# Minibinder design against a DUF4442 domain-containing protein

A tryptophan on a loop, next to an arginine, was the landmark of the modelled site on the target, a DUF4442 domain-containing protein from Flavobacteriales. The site also included basic residues on strands and a helical surface rich in aromatic side chains. Every structure and every effect on binding described here came from computational prediction, not from measurement.

Target sequence: MSELTSFNLYTFFKLPSAWWAGVRVTKLDDIHAEVAVKHRWVNQNPFGSMFWAVQGMAAELSTAVFLMYTIKKSKQAVSMLVRKNQAVFRKKAKGLVKFHCTQGTDAIDAVNKAIKSGDTVAITLKSVGTDAFGDIVSEFEFEWSLKKKSK

Starting binder, 63 residues: DLIEILAFLYSNKDEHQIQFVLNELIDYYKKKAKNSKDKEKYEDIVENLEDLQDLFQEYFEDQ

Predicted structure:
């Protein structure tokens, strides 16, 4: 079964705000993740484009899938928390927007480091949103804090 | 309660009932879209339900 099917079912059951806003994982391998969202009625702002927070949900998920997948495979309890995020918005988000993160290897290594050390590990993961014209609409950074849970 | 109903049917691996529920909801909202000035709102609901229908089909077709 594809990891995409599993993540999108997870989104429906555990991330309903993302699911109903139209956020879908469309690519995932060890290096790359892609999350797509189309500008439509449910996720609009009052100015005729996609609400910035919906872009944030898609961007965050494109970084989080690496962490969640690695933690699941490890069978370890590891907490994940966004400690800080920032964004630059360059163009109104209309049509189909795709958020890419290419830091899969770094994300996987950070999870493994947190598991082995038991210490809190911080990692900044970046996601770039592009529209159907290939233009960058927004750029996000998320500082994730990872820690193996103690009992 | 839709999430709870689908979670129950999913845990019981009852694809036929999942597809029946989704088909009935999709038909309902398609009719609402035709008869409403809020067409785009109901079309968004239909699109999300059709996506979900496809996901369950892919899930149950995997071996």
């Amino acid at each position: 079964m594809s990891e995409l099917t599993s993540f999108n079912l997870y989104t429906f059951f555990k991330l309903p705000s993302a699911w109903w806003a139209g956020v879908r994982v469309t690519k995932l391998d060890d290096i790359h993740a892609e999350v797509a969202v189309k500008h439509r009625w449910v996720n609009q702002n009052p100015f005729g484009s996609m609400f910035w927070a919906v872009q944030g949900m898609a961007a965050e998920l494109s970084t989080a899938v690496f962490l969640m997948y690695t933690i699941k495979k490890s069978k370890q309890a590891v907490s994940m928390l966004v400690r800080k995020n920032q964004a630059v918005f360059r163009k109104k988000a209309k049509g189909l927007v795709k958020f890419h993160c290419t830091q899969g290897t770094d994300a996987i290594d950070a999870v493994n480091k947190a598991i082995k050390s038991g210490d809190t590990v911080a990692i900044t993961l970046k996601s770039v949103g592009t529209d159907a014209f290939g233009d960058i609409v927004s750029e996000f950074e998320f500082e994730w804090s990872l820690k193996k849970k103690s009992k | 309660d839709l999430i709870e109903i689908l979670a129950f049917l999913y845990s019981n691996k009852d694809e036929h009932q999942i597809q029946f529920v989704l088909n009935e909801l999709i038909d309902y909202y398609k009719k609402k879209a035709k008869n409403s000035k809020d067409k785009e709102k109901y079309e968004d609901i239909v699109e999300n339900l059709e996506d979900l229908q496809d996901l369950f089909q892919e899930y149950f077709e995997d071996q």

In the starting model, binder helix 3 ran from the target's loop residues W41 and R40, past R24, W20 and W19, to L9 and M1. Binder helix 1 lay against target F12 and F13. Each round edited the parent sequence, meaning the best design up to that point.

## Round 1

The pair I3->H/K41->A was predicted to strengthen binding and became the parent sequence. On binder helix 1, I3 had touched target F12 and F13, whereas histidine lay against F12 and W20. On helix 3, alanine kept the lysine's contact with target W41 while shedding a positive charge near a basic patch. Either change could have helped, and they were not tested apart.

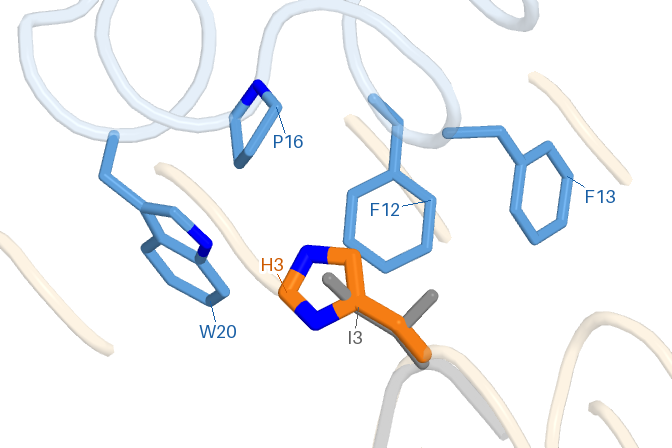
I3->H near target F12, F13, P16 and W20, with the old side chain in gray, the new one in orange and target residues in blue. Throughout, dashed lines are the polar contacts of just the one model drawn; the text counts only contacts that most of the models share.

## Round 2

E47->W/D62->Q was predicted to weaken binding and was dropped. Binder E47, on helix 3, had formed salt bridges with target K38 and R40. Tryptophan rested against target G22, R24 and R40 but could not pair with their charges, a plausible cost. Near the binder's C-terminus, Q62 only grazed target M1 and S2. Binder H3 and L6 also lost contact with target F12, although binder Y10 gained it.

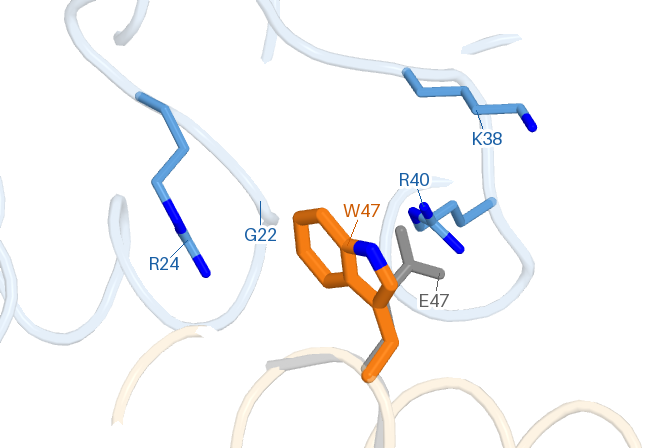
E47->W beside target G22, R24, K38 and R40.

## Round 3

With A41->Y/N48->D, predicted binding was about the same, so the parent sequence stood. In the middle of binder helix 3, N48 had hydrogen-bonded to target R24, R40 and the backbone of W20. Aspartate made salt bridges with both arginines but gave up the backbone bond. Binder Y41 still touched target W41, while binder E40 and D44 lost their hold on it. Gains and losses may have cancelled.

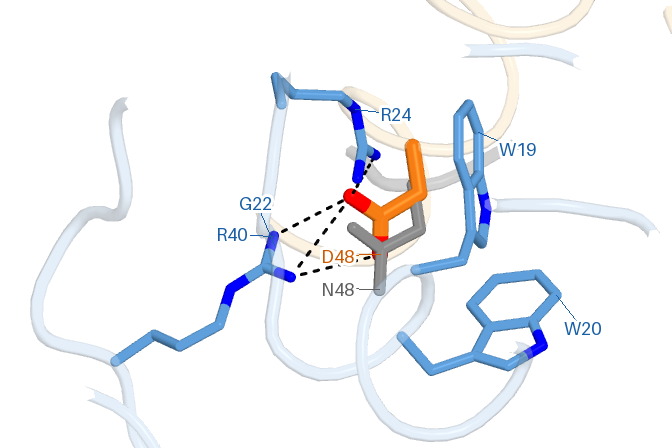
N48->D among target W19, W20, G22, R24 and R40.

## Round 4

The single edit L52->M was predicted to diminish binding sharply and was not kept. Binder L52, on helix 3, had nestled against target F12 and W19. The edited binder could not be placed reliably, so there were no new contacts to explain the result. One inference was that this spot suited the compact, branched shape of leucine better than flexible methionine.

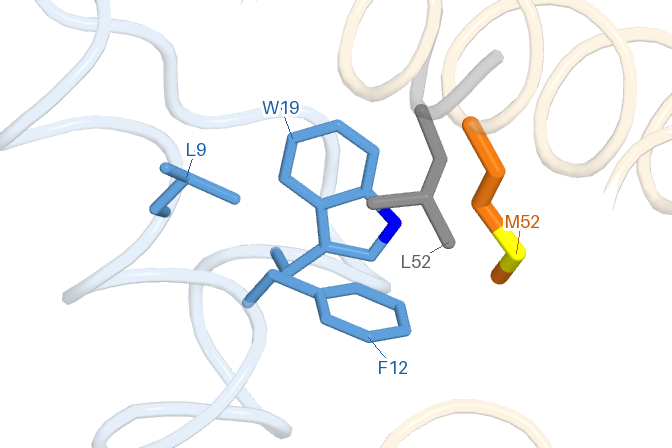
L52->M with target L9, F12 and W19.

## Round 5

A design carrying D44->E/L52->F was predicted to bind far worse and was discarded. On binder helix 3, the longer E44 kept hydrogen bonds to the backbone of target W41 and V42 but lost the salt bridge with R40. Binder F52 reached target L9 and F13 as well as F12 and W19, while binder F56 lost both L9 and F13. The new ring may have displaced its neighbour, though neither edit was isolated.

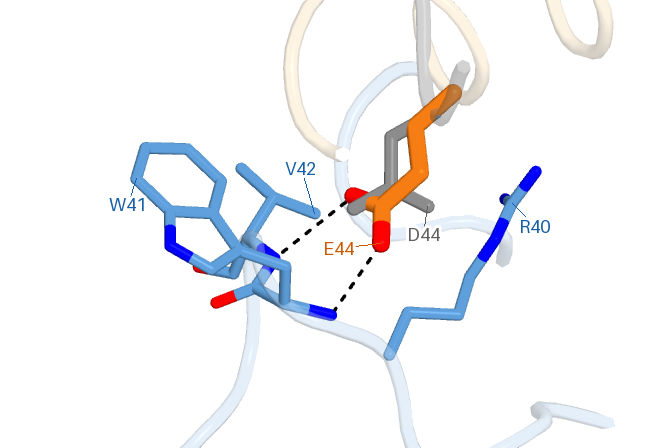
D44->E next to target R40, W41 and V42.

## Round 6

D51->Q/F56->E, both on binder helix 3, was predicted to diminish binding, leaving the parent sequence unchanged. Glutamine replaced the salt bridge to target R24 with a hydrogen bond and no longer touched W19. Binder F56 had covered target L9 and F13, where glutamate found no lasting contact. Removing a charge pair and putting a charge beside a hydrophobic surface were both plausible penalties.

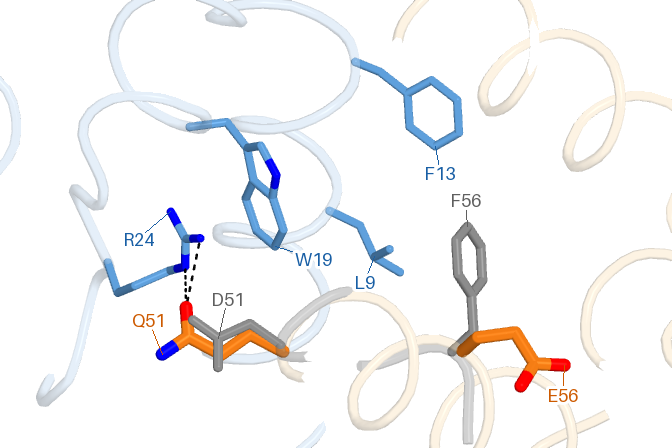
D51->Q/F56->E with target L9, F13, W19 and R24.

## Round 7

D51->E made little difference to predicted binding and was not adopted. Like aspartate, glutamate leaned on target W19 and formed a salt bridge with R24. This binder position appeared to tolerate extra length when the negative charge remained.

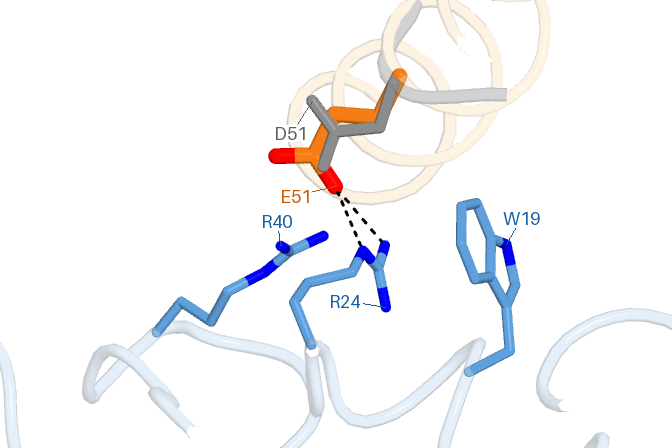
D51->E near target W19, R24 and R40.

## Round 8

On its own, F56->L was predicted to weaken binding, and the parent sequence stood. The smaller leucine held on to target L9 but fell short of F13. Binder helix 1 loosened too, as H3 lost target F12 and W20, and A7 lost target F13. In this background, the phenylalanine may have helped seat both helices on the aromatic surface.

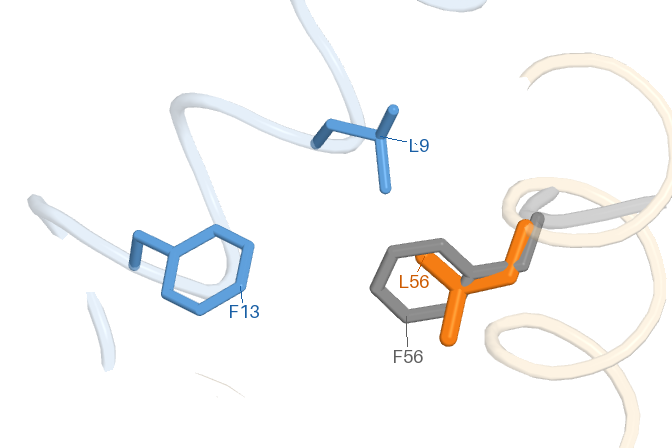
F56->L beside target L9 and F13.

## Round 9

Q19->M/N48->D was predicted to bind about as well as the parent sequence and did not replace it. Position 19, on binder helix 2, had no persistent target contact with either side chain. Binder D48 again paired with target R24 and R40. The binder also shifted, bringing its Y10 to target F12 and W20 while its H3 and L6 left F12, with no clear net benefit.

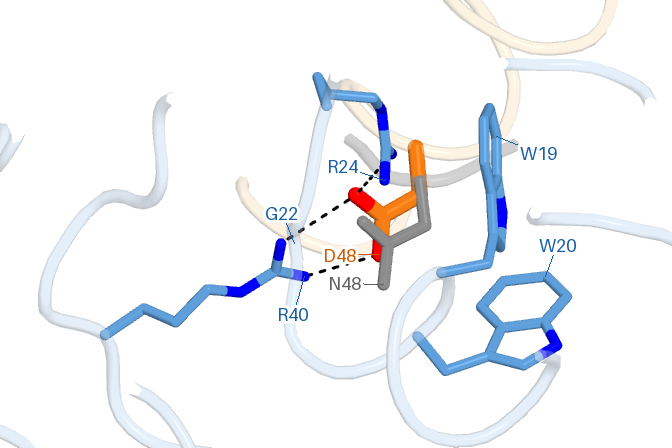
N48->D with target W19, W20, G22, R24 and R40.

## Round 10

A41->D/L55->Y was predicted to weaken binding greatly and was rejected. On binder helix 3, L55 had sat among target T5, N8, L9 and W19. Tyrosine kept these neighbours and added a hydrogen bond to N8, and binder D41 still touched target W41, so the local contacts did not explain the drop. Elsewhere, binder D44 lost its salt bridge with target R40 and its packing against W41, suggesting that one or both edits disturbed the seating of the helix.

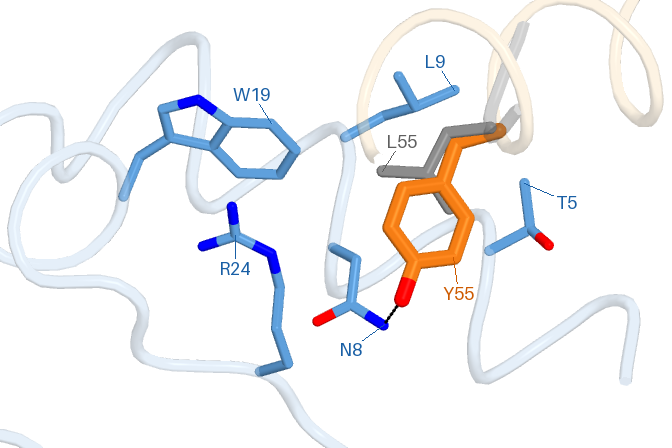
L55->Y among target T5, N8, L9, W19 and R24.

## Round 11

Together, D38->M/N48->D/D62->S were predicted to boost binding, and all three entered the parent sequence. In a binder loop, D38 had made no lasting target contact, but methionine lay against target W41 as binder E40 and D44 withdrew from it. Binder D48 formed salt bridges with target R24 and R40. Binder S62 met target M1, where D62 had only brushed S2. Since designs with N48->D had twice been neutral, the other edits probably contributed, but their shares could not be separated.

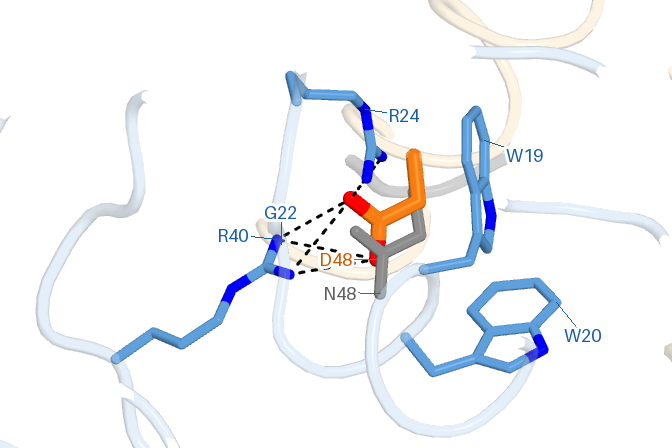
N48->D alongside target W19, W20, G22, R24 and R40.

## Round 12

With Y10->I, the design was predicted to bind better, and the edit was carried forward. Isoleucine on binder helix 1 touched target F13, as tyrosine had. Around it, binder L2 gained target F12 and binder L6 gained target F13. Meanwhile binder A7 eased off F13, and binder H3 lost its contact with target P16 and its hydrogen bond to W20. The smaller side chain may have let the helix settle more favorably, though these mixed changes gave no clear explanation.

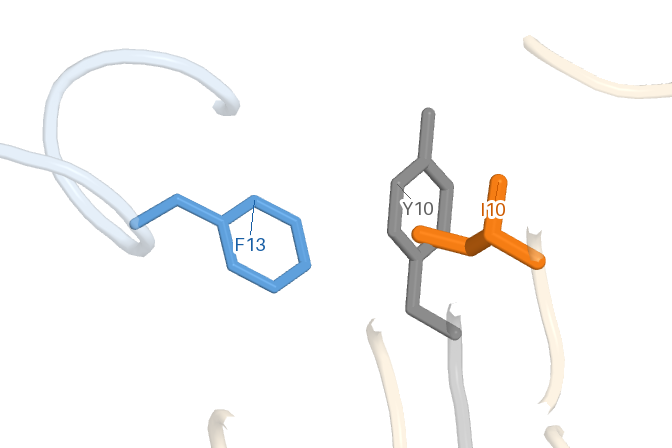
Y10->I next to target F13.

## Round 13

L2->R/F56->I was predicted to diminish binding and was set aside. Binder L2, at the start of helix 1, had touched target F12, whereas arginine found no stable partner. Binder I56 lost target F13 and only skimmed L9. Both edits thus thinned the hydrophobic contact, a likely cost, and binder D44 also lost its salt bridge with target R40.

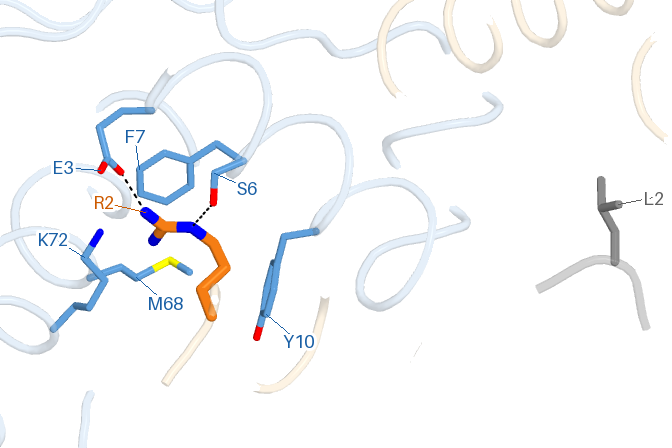
L2->R, with the old binder laid onto the new pose, and target E3, S6, F7, Y10, M68 and K72.

## Round 14

A7->V/F56->L was predicted to strengthen binding and gave the next parent sequence. On binder helix 1, A7 had scarcely reached target F13, but valine pressed against both F12 and F13. Binder L56 again touched only target L9, yet this time binder H3 regained target P16 and its hydrogen bond to W20. Valine may have covered the surface that leucine vacated. It was not tested alone, however, and the parent sequence had changed since round 8.

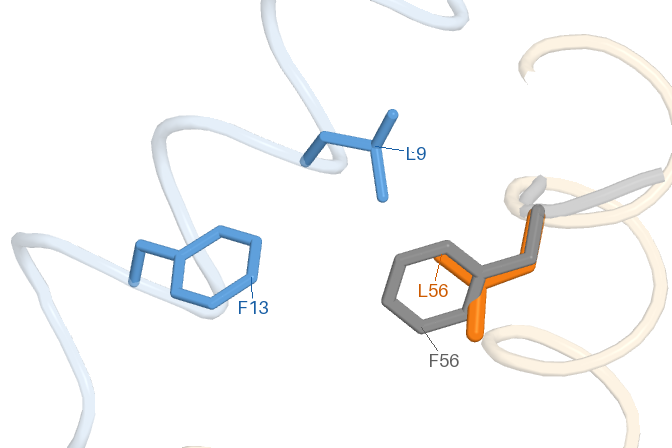
F56->L with target L9 and F13.

## Round 15

The H3->M design was predicted to bind worse, so histidine stayed. Binder H3 had rested against target F12, P16 and W20 while hydrogen-bonding to W20 and the F12 backbone. Methionine made only glancing contact with F12 and W20, and binder L6 and I10 lost contacts on the same patch. A ring able to both pack and hydrogen-bond seemed to suit this spot better than a purely hydrophobic chain.

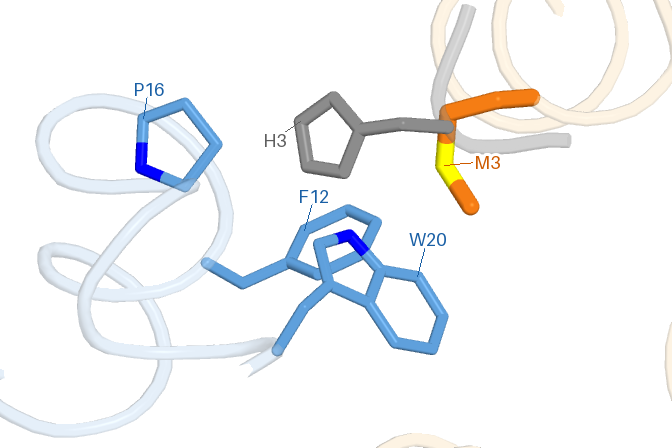
H3->M near target F12, P16 and W20.

## Round 16

Predicted binding hardly moved with D51->E/Y59->M, and neither edit was retained. Binder E51 preserved the salt bridge with target R24 but left W19, which binder D48 now touched. Near the end of helix 3, methionine kept the tyrosine's contact with target M1 and added L9. As in round 7, either acid appeared acceptable at position 51.

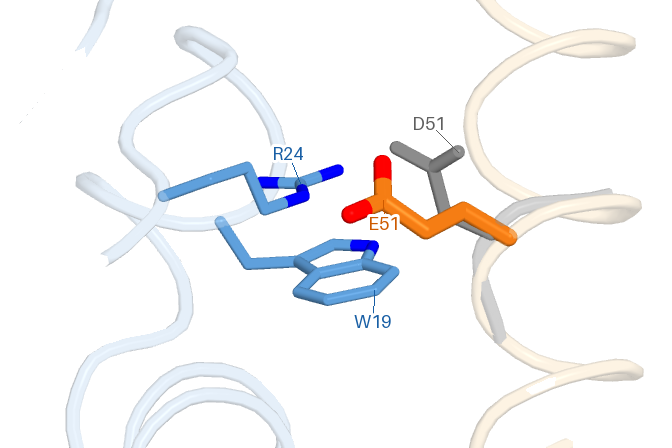
D51->E beside target W19 and R24.

## Round 17

V7->G/D44->E/L55->S was predicted to weaken binding and was not taken forward. Glycine left binder position 7 with only faint contact to target F12 and F13. Binder S55 retained target L9 but lost T5, N8 and W19. Binder E44 kept the salt bridge with target R40, lost the one with K38, and gained hydrogen bonds to the backbone of W41 and V42. Lost hydrophobic bulk was a likely cause, and glycine also tends to destabilize helices, but no single edit could be blamed.

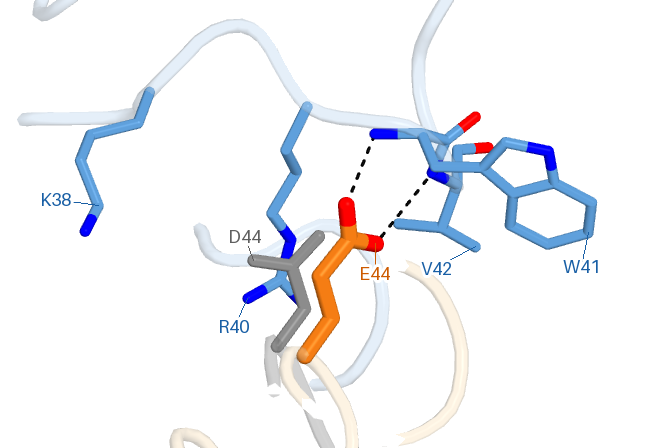
D44->E with target K38, R40, W41 and V42.

## The final design

The best design came from round 14 and was predicted to bind far better than the start, with a confidently modelled interface. It carried I3->H/A7->V/Y10->I/D38->M/K41->A/N48->D/F56->L/D62->S.

Final sequence: DLHEILVFLISNKDEHQIQFVLNELIDYYKKKAKNSKMKEAYEDIVEDLEDLQDLLQEYFESQ

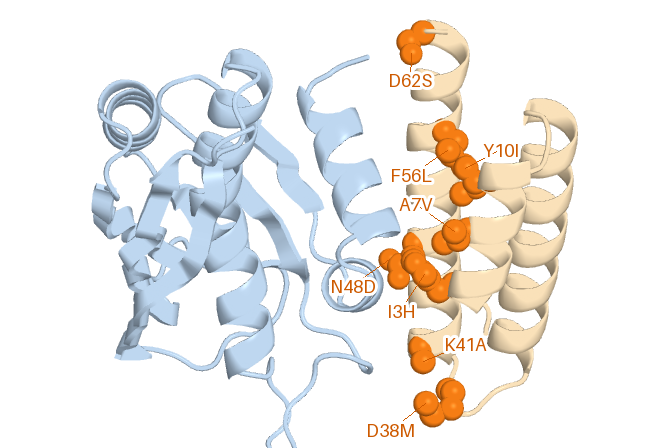
The whole final complex, with the target in pale blue, the binder in pale orange and side chains that differ from the start as orange spheres.

## What the target wanted from a binder

The predictions favored closely fitted hydrophobic side chains over the target's helical surface. On binder helix 1, that meant histidine at position 3 against target F12, P16 and W20, with valine at 7 and isoleucine at 10 over target F12 and F13. On helix 3, it meant leucines at 52 and 55 beside target W19. Every design that replaced either leucine fared worse, though only L52->M was tried alone. Binder position 56 suited phenylalanine, or leucine in a design where V7 covered target F13.

Opposite target R24, K38 and R40, the predictions favored acids at binder positions 44, 47 and 51, with aspartate or asparagine at 48. Position 51 accepted either acid, whereas glutamate at 44 appeared only in combinations predicted to bind worse. In the best design, binder M38 and A41 gave target W41 nonpolar partners.

The predictions argued against giving up those salt bridges, placing charges against the hydrophobic surface, or trimming its partners to glycine and serine. Extra bulk was no remedy either, since designs with larger aromatic residues at binder positions 47, 52 or 55 made new contacts yet were predicted to bind worse.